The target is a Tir chaperone protein (CesT) family protein from Comamonadaceae.

Target sequence: MRQLEQVLAEFGRDIGLQGLEPGASGDVQLRLASGALLGASMQGEEVVLHYAEPVQFDTARLVFKGMQRVAQSETAADPVQIGWRQTAQGEWLVAGTRLPLERLNAREVHRLGGHLQTWLAQLR

Starting nanobody, numbered sequentially along the chain: QVQLVESGGGLVQAGGSLRLSCAASGFTVSSNSMHWYRQAPGKEREWVAAIKGGDGSTHYADSVKGRFTISRDNAKNTVYLQMNSLKPEDTAVYYCNVDVGRGGSFPTDYWGQGTQVTVSA

Modelled complex:
């Protein structure tokens, strides 16, 4: 928890939001100007970073295409998992990656967040 | 969750007063520049007031100077807009906003859902 707090505070400063902190459950989610969501969740000694984009149509095709890409990426350095989620705000295409908390720093949040963003963009 | 929640709106007669609140979570209000905007039906969103992070200096649109006061309570992580001498032209949905700089690859833009203020003649 303390390391996650320090990482989020530093990442927040990098994006201009001072005092960014995790919730009580060790999670955080930011809404980006694009409408996408960038977030982090603690799962034991690991952190899951996720990037979610709203989907207006064609969700099943995009998820299927993503699953095909995941299956073809056996040697990827930063493996991505893809999924779909429905919320009160609509449907979302979600990409996630996990890493040990001890490897997390603000630079990695920037890098992996960009990785997930690019990964989803390439499905379209 | 990073969130802003406005409250305190309502119906008031011209010349009356209201105080709006903006409760923030997920970040520190006193370290960020906080703004109020308003949007009347069919019009573009217009800036109303700001309180700067750090020193807390305040700034106002000409249309509200002398009538509105922006303030914050750091212990409650909340921003306020005291609106006095209200006029029918102040009728609008009022939005709280944190002014987020453009760092890294992830531009952010945080607004609350708004609170309605209606000023009757």
């Amino acid at each position: 928890m303390r390391q996650l707090e320090q990482v989020l505070a530093e990442f927040g400063r990098d994006i201009g939001l001072q005092g960014l902190e995790p919730g009580a459950s060790g999670d955080v989610q930011l809404r980006l100007a694009s409408g996408a969501l960038l977030g982090a969740s603690m799962q034991g000694e690991e952190v899951v970073l996720h990037y979610a984009e709203p989907v207006q149509f064609d969700t099943a095709r995009l998820v299927f295409k993503g699953m095909q890409r995941v299956a073809q990426s056996e040697t990827a350095a930063d493996p991505v998992q893809i999924g779909w989620r429905q919320t009160a705000q609509g449907e979302w295409l979600v990409a996630g990656t996990r890493l040990p908390l001890e490897r997390l720093n603000a630079r990695e949040v920037h890098r992996l967040g960009g990785h997930l963003q690019t990964w989803l963009a390439q499905l379209r | 969750q990073v969130q802003l929640v406005e409250s305190g709106g309502g119906l008031v007669q011209a010349g009356g007063s209201l105080r709006l609140s903006c409760a923030a979570s997920g970040f520190t209000v006193s370290s960020n520049s906080m703004h109020w905007y308003r949007q009347a039906p069919g019009k573009e969103r217009e800036w109303v007031a700001a309180i700067k992070g750090g020193d807390g200096s305040t700034h106002y649109a000409d249309s509200v100077k002398g009538r509105f006061t922006i303030s914050r309570d750091n212990a409650k992580n909340t921003v306020y807009l005291q609106m006095n001498s209200l006029k029918p032209e102040d009728t609008a949905v009022y939005y709280c906003n944190v002014d987020v700089g453009r760092g890294g690859s992830f531009p952010t833009d945080y607004w609350g859902q708004g609170t309605q203020v209606t000023v009757s003649a």

All structures and outcomes here come from computation, and none from measurement.

## Variant 1

What does p.Gly26Pro/p.Phe27Asp/p.Asp99Ser/p.Phe106Ile do to the nanobody's binding?

Result: It impairs predicted binding, leaving no reliable pose. In the starting design, Phe106 in CDR3 packs against target Phe11, Leu32, Leu38 and a nearby helix, while Phe27 in CDR1 rests on target Leu17. Shrinking one ring and replacing the other with a charge may weaken both patches, though no mutation can be singled out.

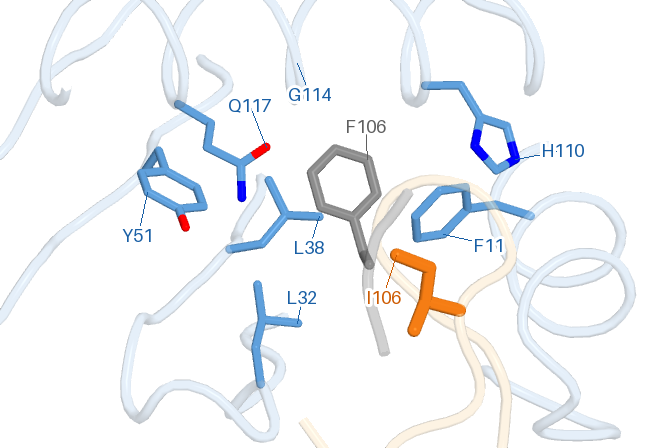
p.Phe106Ile laid onto the earlier pose near target Phe11, Leu32 and Leu38, with the old side chain gray, the new one orange and target residues blue. These views use one predicted model apiece and draw its polar contacts as dashes; the text follows the consensus of the predictions, so the two can differ.

## Variant 2

Is p.Asp99Gln positive, negative or null for affinity?

Result: Negative, the prediction says, and the pose becomes uncertain. Asp99 in CDR3 only grazes target Gly16, so its contacts do not explain the loss.

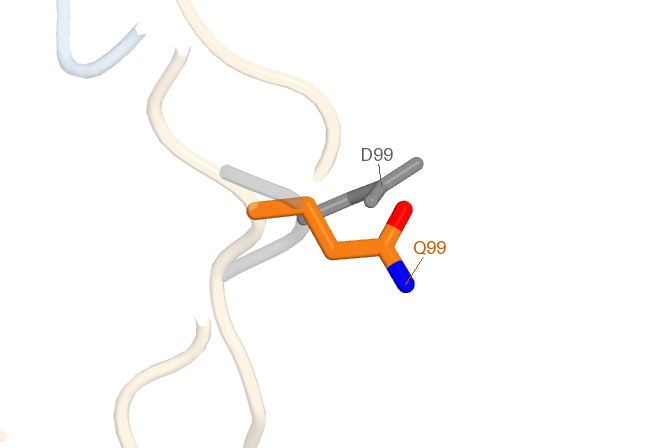
p.Asp99Gln laid onto the earlier pose, with no target residue near enough to draw.

## Variant 3

Does p.Asp99Ala/p.Tyr110Ala improve binding, or is it a liability?

Result: It is a predicted liability, with no dependable pose. Tyr110 in CDR3 lies against target Leu30 and Arg31 and hydrogen-bonds to the Arg31 backbone. Alanine offers little of that surface, but the mutation at 99 could also be responsible.

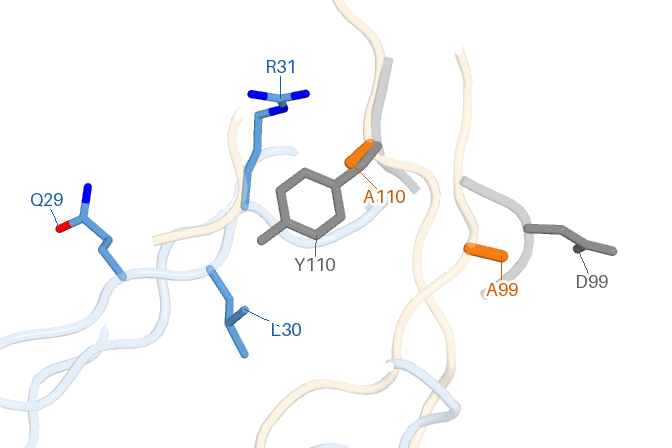
p.Asp99Ala/p.Tyr110Ala laid onto the earlier pose beside target Gln29, Leu30 and Arg31.

## Variant 4

How does p.Phe27Leu/p.Asn32Tyr affect binding?

Result: Modelled binding weakens, and the nanobody cannot be placed with confidence. These CDR1 residues meet a target loop, Phe27 at Leu17 and Asn32 at Gln18, whose backbone it hydrogen-bonds. Leucine is smaller, and tyrosine may be too long to keep that bond. The starting design remains the working design.

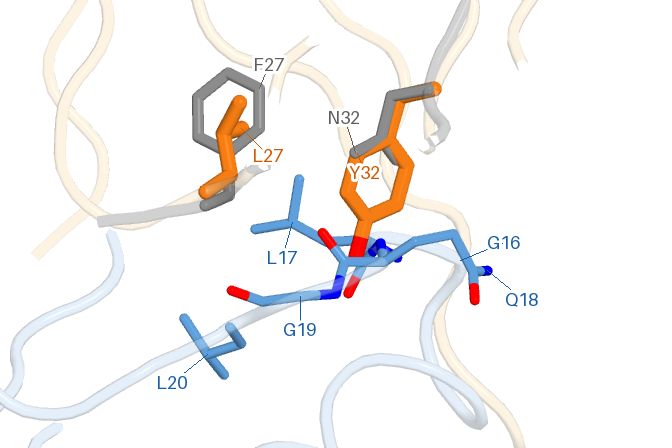
p.Phe27Leu/p.Asn32Tyr laid onto the earlier pose along target Gly16 to Leu20.

## Variant 5

How does p.Thr108Leu/p.Tyr110Phe rate for affinity?

Result: Strongly positive, by prediction, and this becomes the working design. Thr108 in CDR3 touched target Leu32, whereas Leu108 reaches target Ile15, Leu17 and Leu30. Phe110 loses the tyrosine's hydrogen bond and has no consistent contact. Filling a hydrophobic patch with leucine is the likelier source of the gain, although the two mutations are not separated.

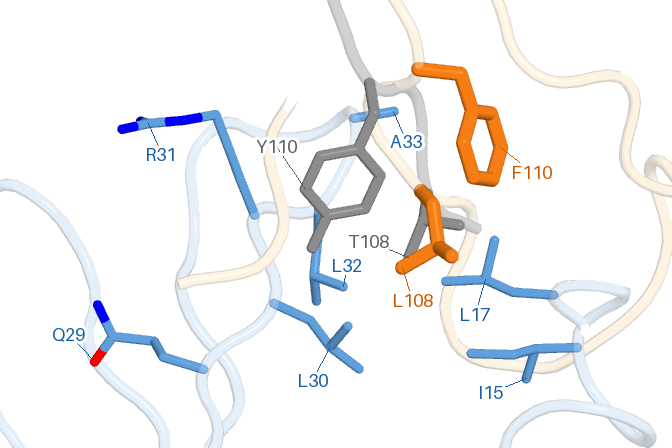
p.Thr108Leu/p.Tyr110Phe among target Ile15, Leu17, Leu30, Arg31 and Leu32.

## Variant 6

Is p.Gly26Phe a help to binding or a liability?

Result: It improves predicted binding and is carried forward. Gly26 in CDR1 offered only a backbone hydrogen bond to target Glu21. Phenylalanine keeps it and adds packing on target Pro22, Gly23 and Val28, which probably explains the gain. CDR3 contacts also shift, with Gly101 and Ser105 now hydrogen-bonding to target Ile15 and Gln117, respectively.

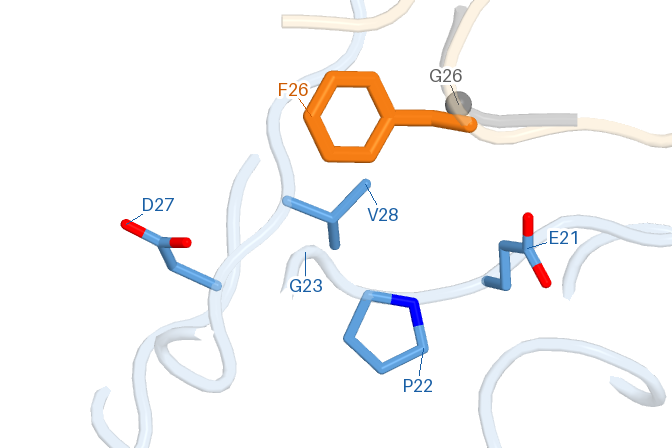
p.Gly26Phe beside target Glu21, Pro22, Gly23 and Val28.

## Variant 7

What does p.Gly101Pro/p.Pro107Leu do to binding?

Result: It leaves computed binding about unchanged and is not kept. Pro101 trades glycine's backbone bond with target Ile15 for packing on target Gly16. Leu107 keeps proline's backbone bond to target Ala33, which needs no particular side chain. Gains and losses appear to balance.

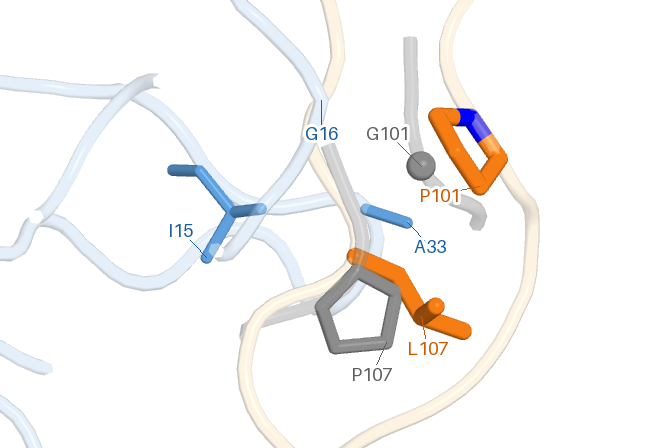
p.Gly101Pro/p.Pro107Leu near target Ile15, Gly16 and Ala33.

## Variant 8

Is p.Gly101Val/p.Asp109Tyr positive, negative or null for affinity?

Result: Roughly null in the model, so the working design stays. Asp109 in CDR3 touched target Ala33, while tyrosine spreads over target Arg31 to Ala33 and bonds backbone to backbone with Arg31. Val101 touches target Gly16 but loses the bond to target Ile15, and Ser105 loses its bond too, perhaps offsetting the extra packing.

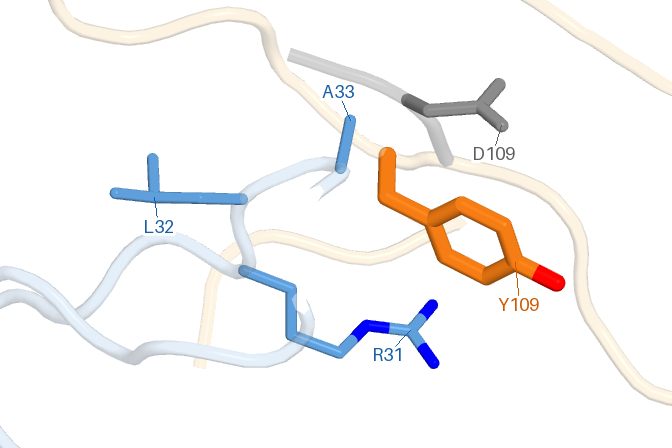
p.Asp109Tyr against target Arg31, Leu32 and Ala33.

## Variant 9

Does p.Phe26Gln/p.Asp99Pro/p.Gly101Asp/p.Phe110Leu help binding or hinder it?

Result: It is predicted to help, and all four mutations enter the working design. Gln26 gives up some ring packing but adds hydrogen bonds to the backbone of target Glu21 and Asp27, a good use for an amide. Leu110 rests on target Leu17, as Phe110 has come to do, while Pro99 and Asp101 hardly meet the target. The nanobody's Thr28 and Asp109 gain backbone bonds to target Gln18 and Arg31, respectively. This variant alone cannot apportion the credit.

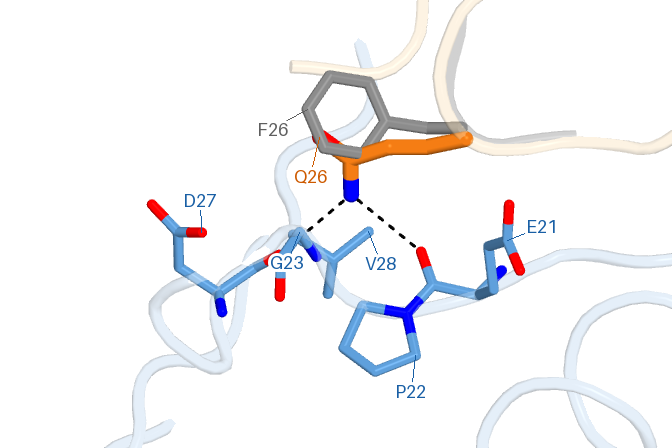
p.Phe26Gln beside target Glu21, Gly23 and Asp27.

## Variant 10

How does p.Gln26Gly/p.Asp101Gly/p.Leu108Thr/p.Leu110Tyr affect binding?

Result: It greatly impairs predicted binding, and no trustworthy pose emerges. These reversions remove the Gln26 amide and both leucines that cover target Leu17, plausibly loosening both loops. Only Pro99 still differs from the starting design, so proline is no benefit by itself.

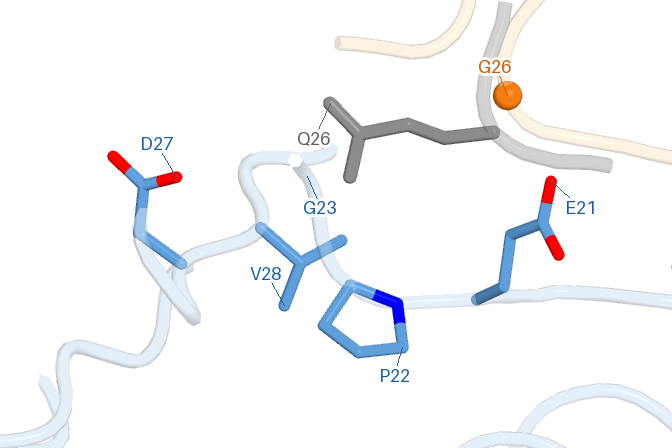
p.Gln26Gly near target Glu21, Gly23 and Asp27.

## Variant 11

How does p.Gln26Gly/p.Pro99Leu/p.Pro107Leu/p.Leu108Ser rate for affinity?

Result: Strongly negative, as computed, again without a settled pose. Small, polar serine is a poor substitute for Leu108 against target Ile15, Leu17 and Leu30, and glycine cannot make Gln26's side-chain bonds. Leu107 was tolerated in variant 7, making it a less likely cause.

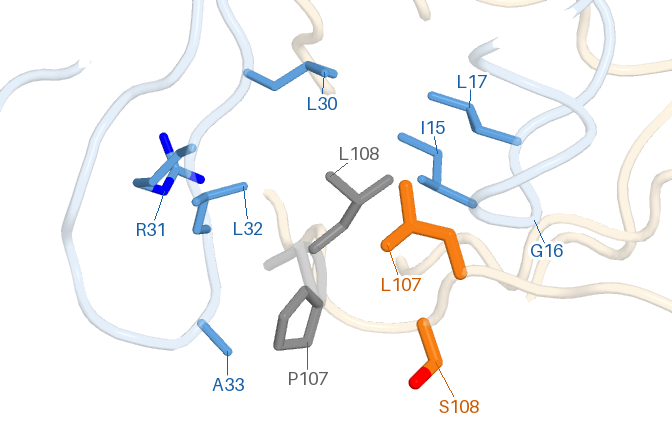
p.Pro107Leu/p.Leu108Ser laid onto the earlier pose near target Ile15, Leu17, Leu30 and Ala33.

## Variant 12

Does p.Gln26Ile/p.Leu110Ile improve binding, or is it a liability?

Result: It is a large predicted liability. Ile26 exchanges glutamine's side-chain hydrogen bonds for packing on target Leu20, Val28 and Leu30, while Ile110 still touches target Leu17. The nanobody's Val2 loses its hold on target Gln29 and Leu30, and Thr28 its bond to target Gln18. Since phenylalanine worked at 26, hydrophobicity alone is an unlikely culprit; isoleucine's branching near the backbone may fit poorly at either position.

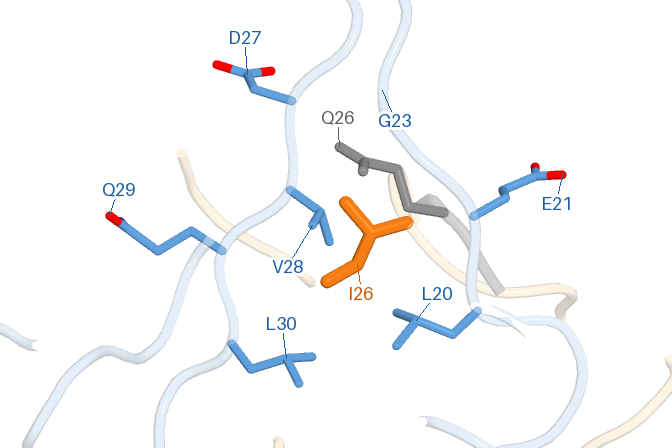
p.Gln26Ile among target Leu20, Glu21, Val28 and Leu30.

## Variant 13

What does p.Leu110Phe do to binding?

Result: It impairs modelled binding. Both side chains contact target Leu17, but with phenylalanine the neighboring Asp109 loses a hydrogen bond to target Arg31. The bulkier ring may disturb this stretch of CDR3. This single reversion suggests that Leu110 contributes to the gain in variant 9.

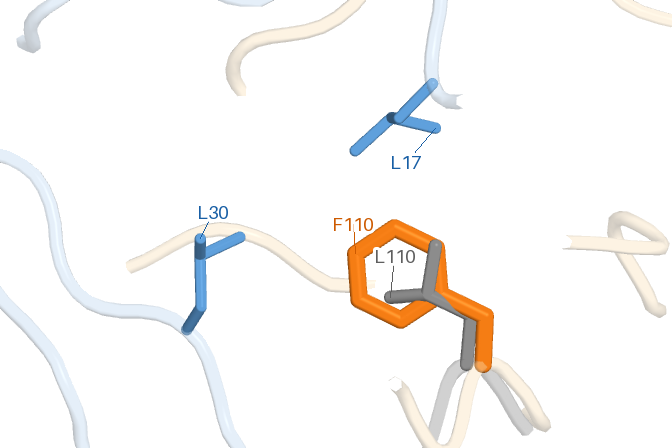
p.Leu110Phe beside target Leu17 and Leu30.

## Variant 14

Is p.Gln26Gly/p.Ser33Tyr/p.Asp101Gly/p.Asp109Ser positive, negative or null for affinity?

Result: Strongly negative, the model says. Gly26 keeps only the backbone bond to target Glu21. Ser109 retains a backbone bond with target Arg31 but loses the salt bridge that Asp109 makes in the working design. Positions 33 and 101 have little or no contact either way, so the lost polar interactions are the likelier causes.

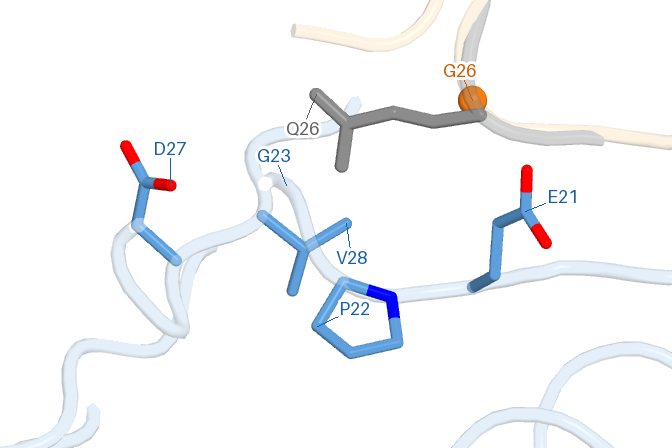
p.Gln26Gly alongside target Glu21, Pro22, Gly23 and Asp27.

## Variant 15

Is p.Phe106Val/p.Leu108Arg an aid to binding or a liability?

Result: It is predicted to be a major liability. Val106 touches target Ile15 and His110 but loses the ring's contacts with target Phe11, Leu32 and Leu38. Arg108 leaves leucine's hydrophobic patch and just brushes target Leu32, probably because its charge suits that patch poorly. Backbone bonds from the nanobody's Pro107 and Asp109 also disappear.

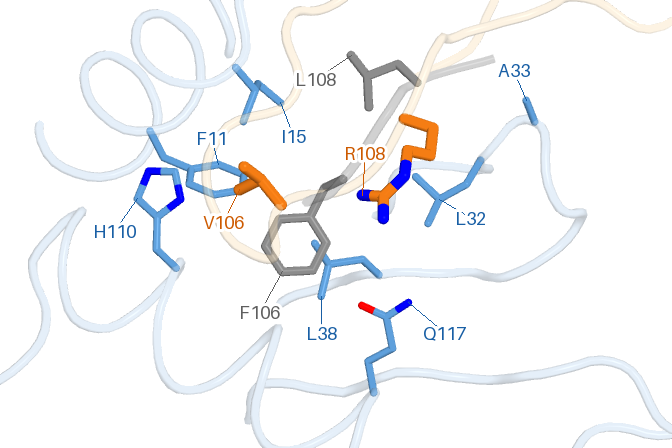
p.Phe106Val/p.Leu108Arg near target Phe11, Ile15, Leu32 and Leu38.

## What does this target want from a binder?

The best design is variant 9, which has a confidently modelled interface and far better predicted binding than the start. It carries p.Gly26Gln/p.Asp99Pro/p.Gly101Asp/p.Thr108Leu/p.Tyr110Leu.

Final sequence: QVQLVESGGGLVQAGGSLRLSCAASQFTVSSNSMHWYRQAPGKEREWVAAIKGGDGSTHYADSVKGRFTISRDNAKNTVYLQMNSLKPEDTAVYYCNVPVDRGGSFPLDLWGQGTQVTVSA

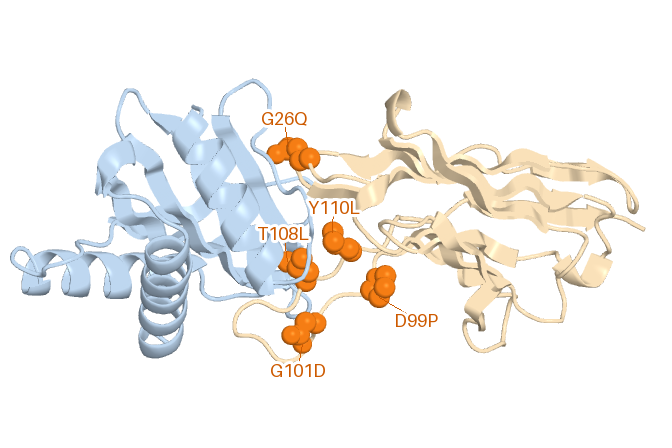
The final complex, with the target pale blue, the nanobody pale orange and side chains that differ from the start as orange spheres.

The predictions favor a hydrophobic CDR3: Phe106 against target Phe11, Leu32 and Leu38, Leu108 against target Ile15, Leu17 and Leu30, and leucine rather than phenylalanine at 110. Backbone bonds from the nanobody's Val2, Pro107, Asp109 and Trp111 line the target's Gln29 to Ala33 stretch. Asp109 adds a salt bridge, though tyrosine is tolerated there in an earlier design.

In CDR1, they favor a side chain at 26 that reaches the target's Glu21 loop, either glutamine for hydrogen bonds or phenylalanine for packing. Phe27 and Asn32 are best left against target Leu17 and Gln18.

They disfavor smaller side chains at 106, polar or charged ones at 108, glycine at 26, and isoleucine at 26 and 110 together, though most of that evidence comes from combined mutations. Position 99 calls for caution, since changing it can cost predicted binding despite its slight contact.